# Substitutions in a minibinder against a GCN5 family acetyltransferase

The target was a GCN5 family acetyltransferase from Gammaproteobacteria.

Target sequence: MLITLTDVTKNNYEAVCDLSVTDEQLSYVAENVYSIVQSKFNPSYQTRAICLNGEPVGFFMWVPDADRRITIWRFMIDQSHQKKNIGRKALALAIDEIGRTDQLEGNSNLL

Starting binder sequence: DDEKFKGAINVKFGNVYLALAVVARPDGVDIYIRDLDDDDEPLKISIDKKKKENKVEVEPEGDEIIITIEKNGKEIRIPAKKINIDFPDLD

Predicted complex (target, then binder):
């Protein structure tokens, strides 16, 4: 089982938008389509697909909110992929990629 | 390793339910992350005390808690909602 983080692209955004949460979770997890539209109007937001063996199964955003500070936001795993350790693995990968980005090195913001 | 989770903070982050255990050691702090609905081996994030830019903080903010990880000069915020579900602790 290979968990990876990828860009949201013209080739995968529909699959990302089709990911779903339970009806209860809709009250506190925004739909991915909303987040992707939000990123069009906030270019510093980074949308990320969480992939299982190359297929989108989750989503989150990097949201810069201060110098050298990124908030991980809108984190979701598709309801059919719960209980597979995807959430903790994806979170660990997100922390690692933010820590490794040259755009955040030192005192720089994301971008 | 279940012993490390006796004092864990149970959180909802997005639609994912996690337990976070923070374990101090003489030269740093380890953060262990486990999915609440799974008993697989936890993931570990190690923060060395010798680097003043590497730290972990947990602070309340409204009805959320903010877990802040400073790693390699970057500050990574994880806003989560504390939940009062006890971790499975076999006493």
């Amino acid at each position: 089982m290979l968990i990876t983080l990828t860009d949201v692209t013209k080739n995968n955004y529909e699959a990302v938008c089709d990911l779903s949460v339970t009806d209860e979770q809709l009250s506190y997890v925004a739909e991915n389509v909303y987040s992707i539209v939000q990123s069009k109007f906030n270019p510093s937001y980074q949308t990320r697909a969480i992939c299982l063996n190359g297929e989108p199964v989750g989503f989150f955003m990097w949201v810069p909110d201060a110098d050298r500070r990124i908030t991980i936001w809108r984190f979701m795993i598709d309801q059919s992929h719960q209980k597979k350790n995807i959430g903790r693995k994806a979170l660990a990968l997100a922390i690692d990629e933010i820590g490794r980005t040259d755009q955040l090195e030192g005192n720089s913001n994301l971008l | 390793d279940d012993e490390k989770f006796k004092g864990a903070i149970n959180v909802k982050f997005g639609n994912v339910y996690l337990a976070l255990a923070v374990v101090a050691r003489p030269d740093g702090v380890d953060i262990y992350i486990r999915d609440l609905d799974d008993d697989d081996e936890p993931l570990k994030i190690s923060i060395d005390k010798k680097k003043k830019e590497n730290k972990v903080e947990v602070e309340p903010e409204g009805d959320e808690i903010i877990i802040t990880i400073e790693k390699n000069g970057k500050e990574i915020r994880i806003p989560a909602k504390k939940i009062n579900i006890d971790f499975p602790d076999l006493d």

All structures and binding effects described here were predicted by computation, and none was measured.

## Step 1: Gly14Leu

Replacing the binder's Gly14 with leucine greatly reduced predicted binding. This loop glycine had only grazed target Tyr28, Val29 and Phe75, whereas leucine packed against target Arg74 and Phe75. The added contact brought no benefit, suggesting that the loop needed glycine's small size or backbone freedom. The starting design remained the baseline.

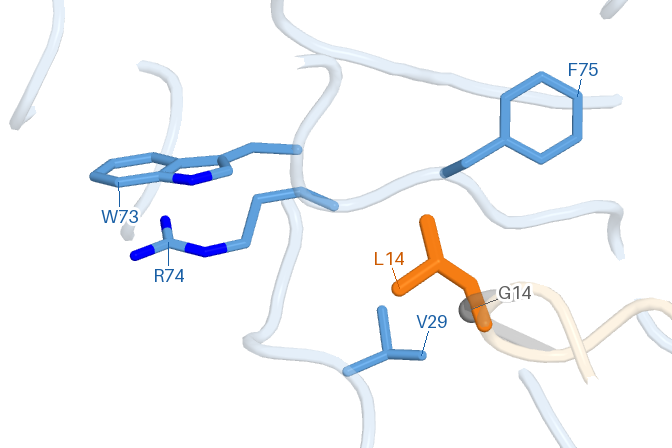
Gly14Leu, with the old residue in gray, the new in orange, and target Val29, Trp73, Arg74 and Phe75 in blue. In every panel, a dashed line is a polar contact in that particular model; the text follows the consensus of the predictions, so the two can differ.

## Step 2: Gly14Ala and Asp37Ala

Gly14Ala with Asp37Ala scored far below the baseline and was discarded. Binder Ala37 preserved the contact with target Lys83. Ala14 packed against target Phe75, but the neighboring binder Asn15 lost its backbone hydrogen bond to that residue. Even a methyl group may have disturbed the loop, although Asp37Ala could have contributed to the loss.

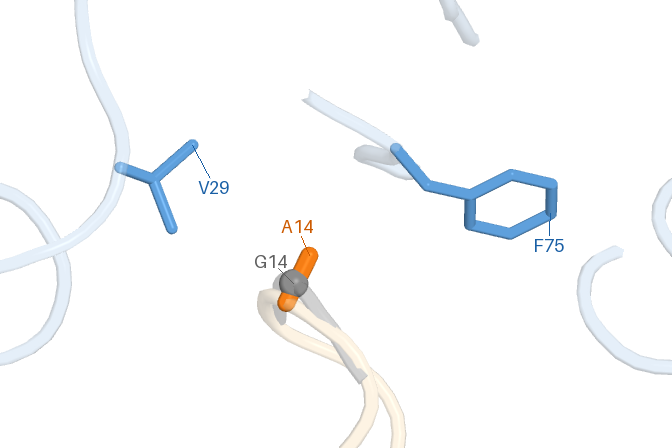
Gly14Ala beside target Val29 and Phe75.

## Step 3: Gly14Thr and Gly73Glu

Together, Gly14Thr and Gly73Glu were predicted to destabilize the complex severely. Binder Gly73 had brushed target Arg68, but the variant could not be placed reliably on the target, leaving its contacts unknown. The result was consistent with a need for glycine at position 14, and both glycines were retained.

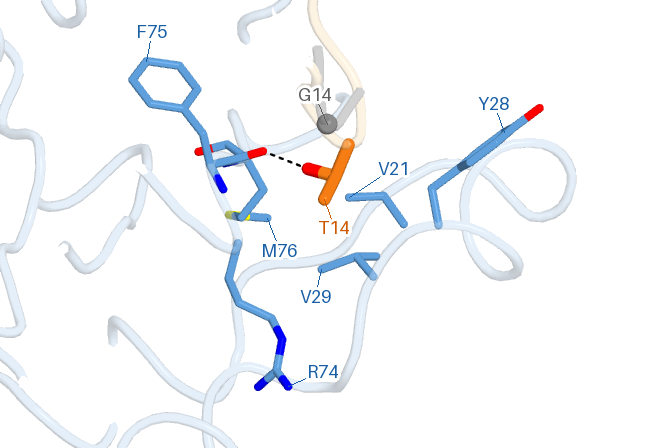
Gly14Thr with target Val21, Tyr28, Val29, Arg74, Phe75 and Met76.

## Step 4: Asn15Ile and Asp35Glu

With Asn15Ile and Asp35Glu, predicted affinity decreased sharply. Binder Asn15 had hydrogen-bonded to target Gln25 and the backbone of target Ile77. Isoleucine packed more broadly, but its hydrocarbon side chain could form neither bond, a plausible cause of the decline. Binder Glu35 also altered the interface, bonding to the target backbone at Asn85 and Ile86. Neither substitution was kept.

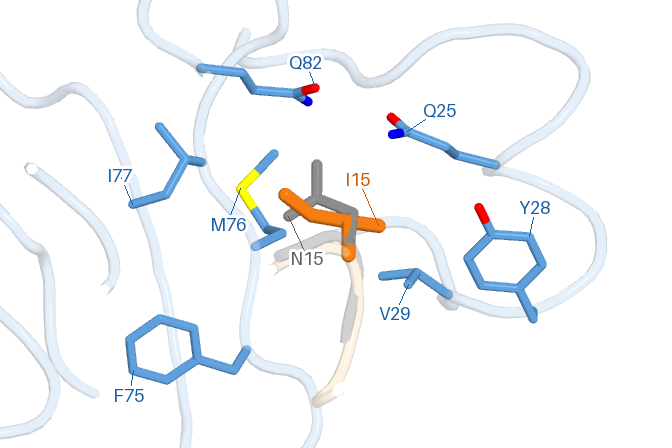
Asn15Ile among target residues including Gln25, Met76, Ile77 and Gln82.

## Step 5: Val16Ile and Glu75Ala

Val16Ile and Glu75Ala left predicted binding essentially unchanged, so the baseline stood. Like valine, Ile16 touched target Phe75, Ile77 and Gly87. Binder Ala75 gave up a salt bridge to target Arg69 but preserved the backbone hydrogen bonds with target Arg68 and Ile70. Strand pairing, which uses main-chain atoms, apparently mattered more here than charge.

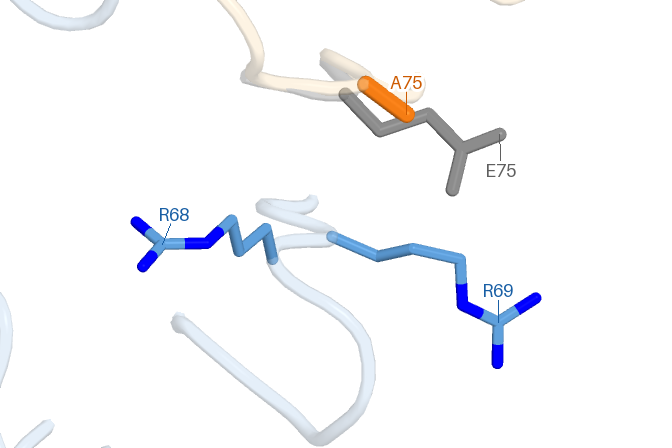
Glu75Ala beside target Arg68 and Arg69.

## Step 6: Arg34Lys and Lys71Gln

The combination of Arg34Lys and Lys71Gln scored about level with the baseline and was not adopted. Either side chain at binder position 34 scarcely reached target Arg88. Gln71 lost the salt bridge to target Asp96, and binder Asn72 lost its hydrogen bond to target Gly99. Such polar contacts may have contributed little because water competes for them.

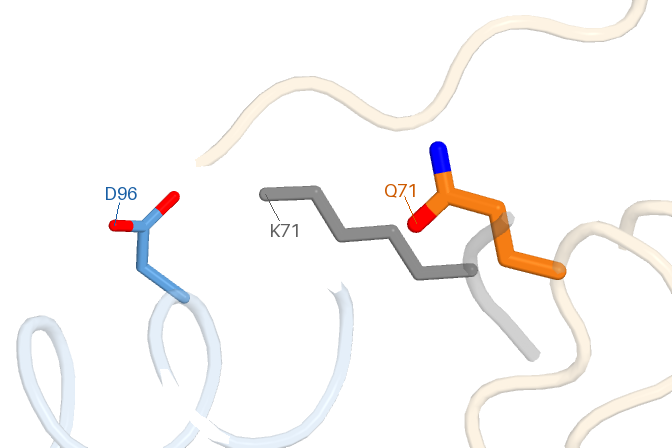
Lys71Gln with target Asp96.

## Step 7: Ile45Val

Ile45Val improved predicted binding and became part of the baseline. Isoleucine, on the binder's fourth strand, had made only marginal contact with target Ile95. Valine packed against both Ala92 and Ile95 of the target helix, and binder Ile33 also reached Ala92. The smaller side chain probably let the sheet settle closer, outweighing losses elsewhere that included the backbone bond between binder Asn15 and target Phe75.

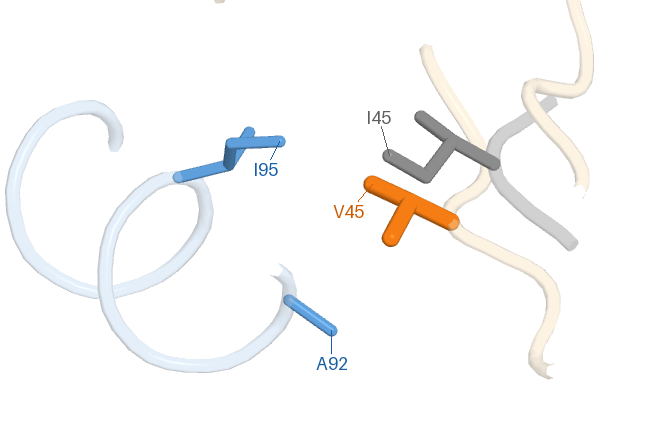
Ile45Val beside target Ala92 and Ile95.

## Step 8: Val16Trp and Asn72His

Val16Trp with Asn72His was expected to hurt binding and was set aside. Histidine reproduced asparagine's contacts with target Gly99. Tryptophan kept target Phe75 but exchanged Ile77 for Gly87, Arg88 and Leu91. Meanwhile, binder Phe13 lost contact with target Leu91, and binder Leu18 and Ile33 with target Arg88, suggesting that the large ring displaced its neighbors.

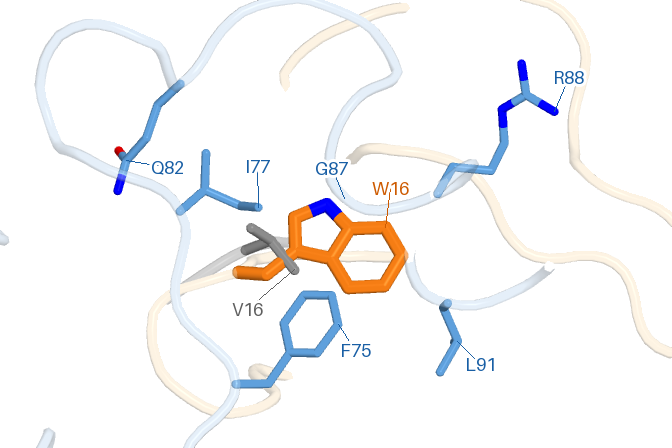
Val16Trp with target Phe75, Ile77, Gln82, Gly87, Arg88 and Leu91.

## Step 9: Asp38Ser

Asp38Ser made no appreciable difference to predicted affinity. In the baseline, this loop aspartate had no consistent target contact, whereas serine hydrogen-bonded to target Asn85. The new bond may merely have replaced one to water, and the baseline stayed as it was.

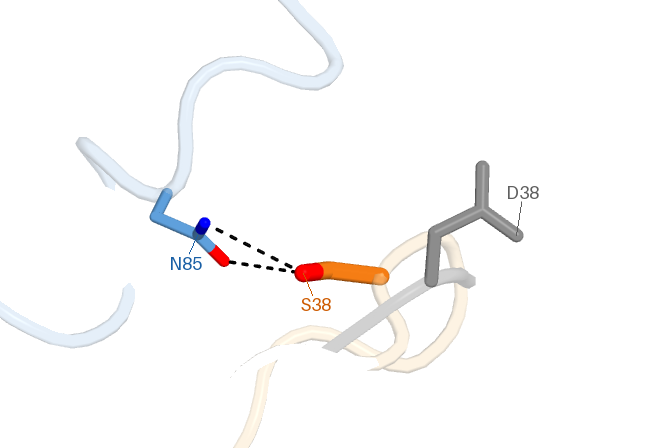
Asp38Ser beside target Asn85.

## Step 10: Glu41Asp

After Glu41Asp, predicted binding was about the same, and glutamate was retained. Both residues hydrogen-bonded to target Arg88 through their own backbone, which probably explained why shortening the side chain mattered so little.

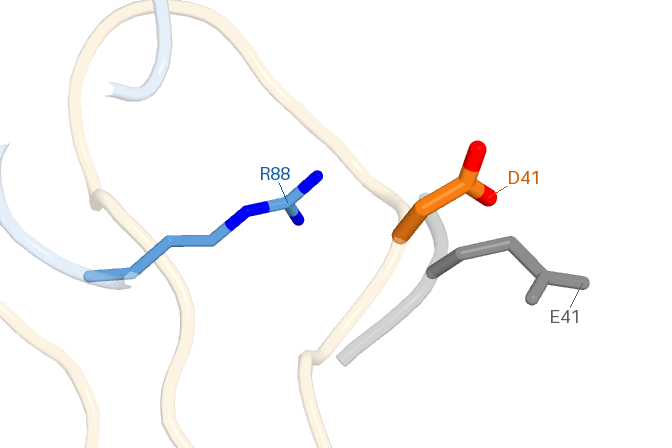
Glu41Asp beside target Arg88.

## Step 11: Val16Tyr and Pro79Val

Val16Tyr and Pro79Val together scored far below the baseline and were dropped. Like tryptophan, tyrosine left target Ile77 for Gly87 and Arg88, while binder Leu18 lost its packing against Arg88. Tyrosine's hydrogen bond to that arginine's backbone did not compensate. Crowding was again plausible, but binder Val79 also lost proline's contact with target Thr71, so the cause remained ambiguous.

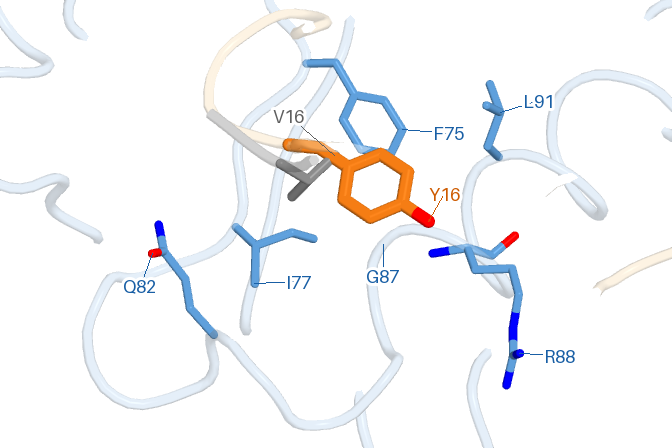
Val16Tyr with target Phe75, Ile77, Gln82, Gly87, Arg88 and Leu91.

## Step 12: Asn15Glu

Asn15Glu decreased predicted affinity and was rejected. Glutamate packed against target Val21, Val29 and Met76 and restored the backbone bond with target Phe75, yet lost the hydrogen bonds to target Gln25 and Ile77. Isoleucine had lost the same bonds, suggesting that this site favored asparagine's short amide, which can both donate and accept hydrogen bonds.

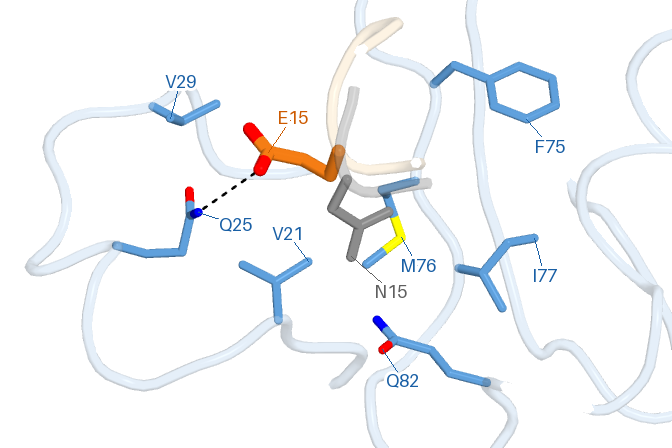
Asn15Glu among target residues including Val21, Gln25, Met76 and Ile77.

## Step 13: Lys12Tyr and Arg77Tyr

Introducing Lys12Tyr and Arg77Tyr strongly reduced predicted binding, and neither was kept. Binder Tyr12 did not maintain lysine's packing against target Tyr28. Binder Tyr77 preserved the backbone pairing with target Ile70 and Ile72 but lost arginine's salt bridge to target Asp65 and hydrogen bond to target Thr71. Either substitution could have been responsible.

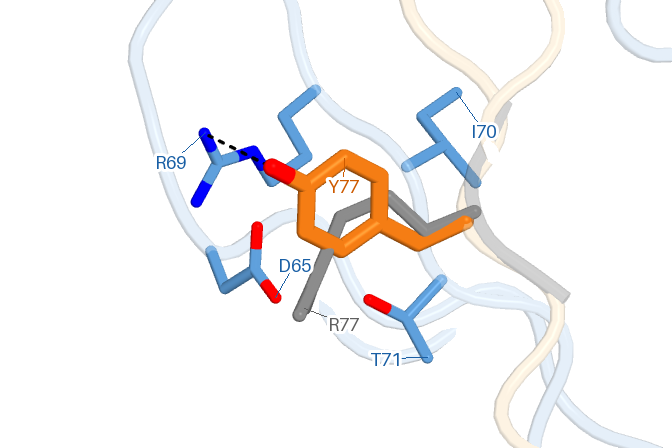
Arg77Tyr with target Asp65, Arg69, Ile70 and Thr71.

## Step 14: Asp35Thr and Arg77Ile

Asp35Thr with Arg77Ile was predicted to destabilize the complex greatly, so the baseline held. Binder Thr35 still touched target Arg88 but could not form aspartate's salt bridge. Isoleucine at binder position 77, like tyrosine, kept the strand pairing while losing the polar bonds to target Asp65 and Thr71. The recurrence pointed to a role for arginine, although it was never replaced alone.

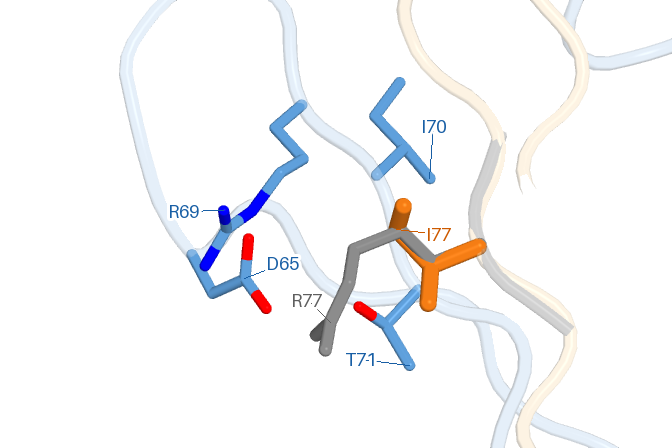
Arg77Ile with target Asp65, Arg69, Ile70 and Thr71.

## Step 15: Phe13Leu and Asp38Ser

With Phe13Leu and Asp38Ser, predicted affinity increased, and both entered the baseline. Leucine kept phenylalanine's contacts with target Phe75 and Leu91 but relinquished target Ile72, against which binder Ile78 now packed. Ser38 again bonded to target Asn85. Because serine alone had been neutral in step 9, leucine probably supplied the gain, perhaps by fitting this hydrophobic patch more easily than a rigid ring.

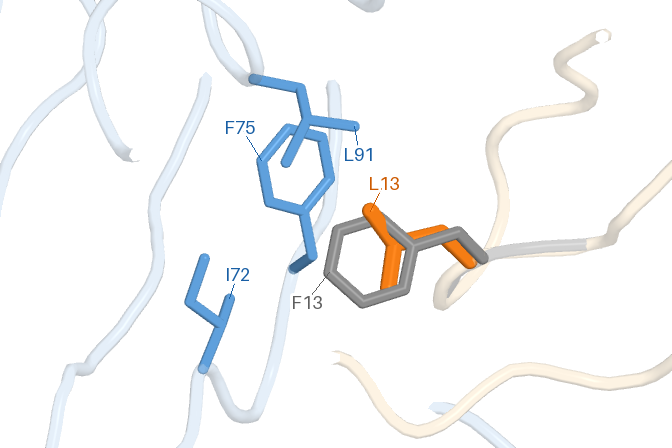
Phe13Leu beside target Ile72, Phe75 and Leu91.

## Step 16: Leu43Val and Glu64His

Leu43Val and Glu64His scored above the baseline and were carried forward. Valine maintained contact with target Arg88 and Lys89 and added Ala92, while binder Leu18 reached target Gly87. Neither residue at binder position 64 consistently touched the target. A compact, strand-favoring valine facing the helix was the likelier explanation, but an indirect effect of histidine could not be excluded.

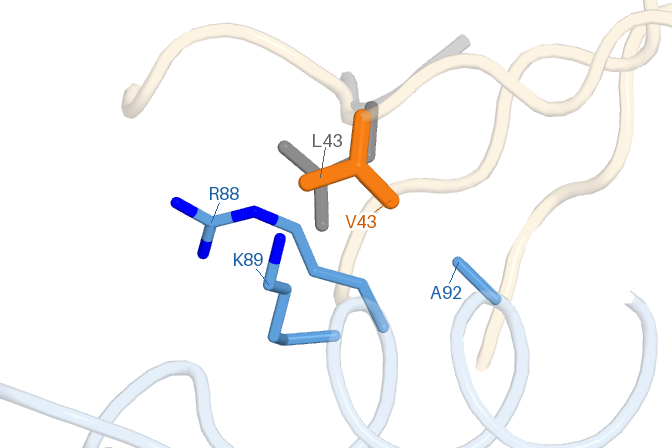
Leu43Val beside target Arg88, Lys89 and Ala92.

## Step 17: Pro42Thr and Lys74Arg

Pro42Thr and Lys74Arg left predicted binding effectively unchanged and were not adopted. Binder position 42 only skimmed target Arg88 in either form. Arg74 gained target Ile70, lost Gly99 and Leu104, and bonded to the target backbone at Ile98 instead of Gly99 and Thr101. These exchanges appeared to balance.

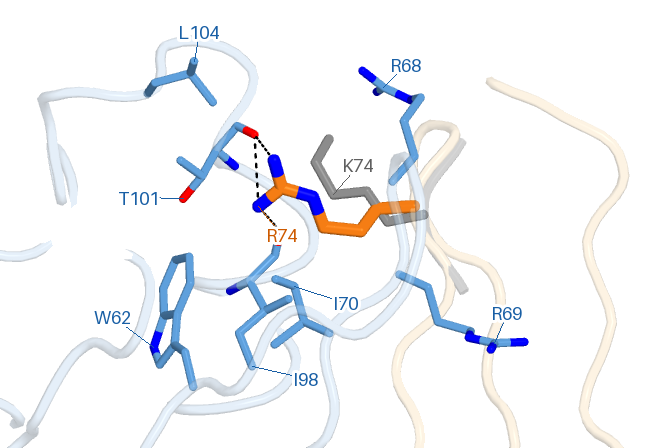
Lys74Arg among target residues including Ile70, Ile98, Thr101 and Leu104.

## The final design

The best design, reached in step 16, combined Phe13Leu, Asp38Ser, Leu43Val, Ile45Val and Glu64His. It scored far above the starting design, and its interface was predicted with confidence.

Final binder sequence: DDEKFKGAINVKLGNVYLALAVVARPDGVDIYIRDLDSDDEPVKVSIDKKKKENKVEVEPEGDHIIITIEKNGKEIRIPAKKINIDFPDLD

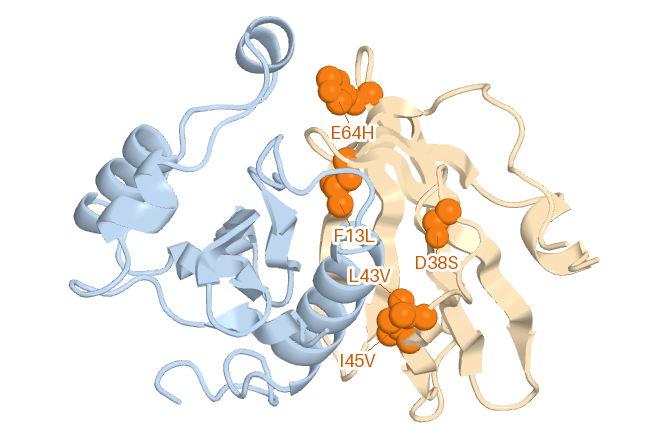
The final complex, with the target in pale blue, the binder in pale orange, and side chains that differ from the start as orange spheres.

## What this target wants from a binder

The predictions favored modest hydrophobic side chains against the target's helix and adjoining patch: valines at binder positions 43 and 45 near target Ala92, leucine at 13 against target Phe75 and Leu91, and valine or isoleucine at 16. They also favored Gly14 and Asn15 in the binder loop, the latter bonded to target Gln25 and Ile77.

Binder positions 75 and 77 paired through their backbones with target Arg68, Ile70 and Ile72. The favored designs kept binder Arg77 opposite target Asp65 and binder Asp35 opposite target Arg88, although that evidence came from paired substitutions. The salt bridges of binder Lys71 and Glu75 appeared dispensable.

The changes to avoid, according to the predictions, were any side chain at binder position 14, loss of the amide at 15, and probably large aromatic rings at 16 or removal of arginine at 77.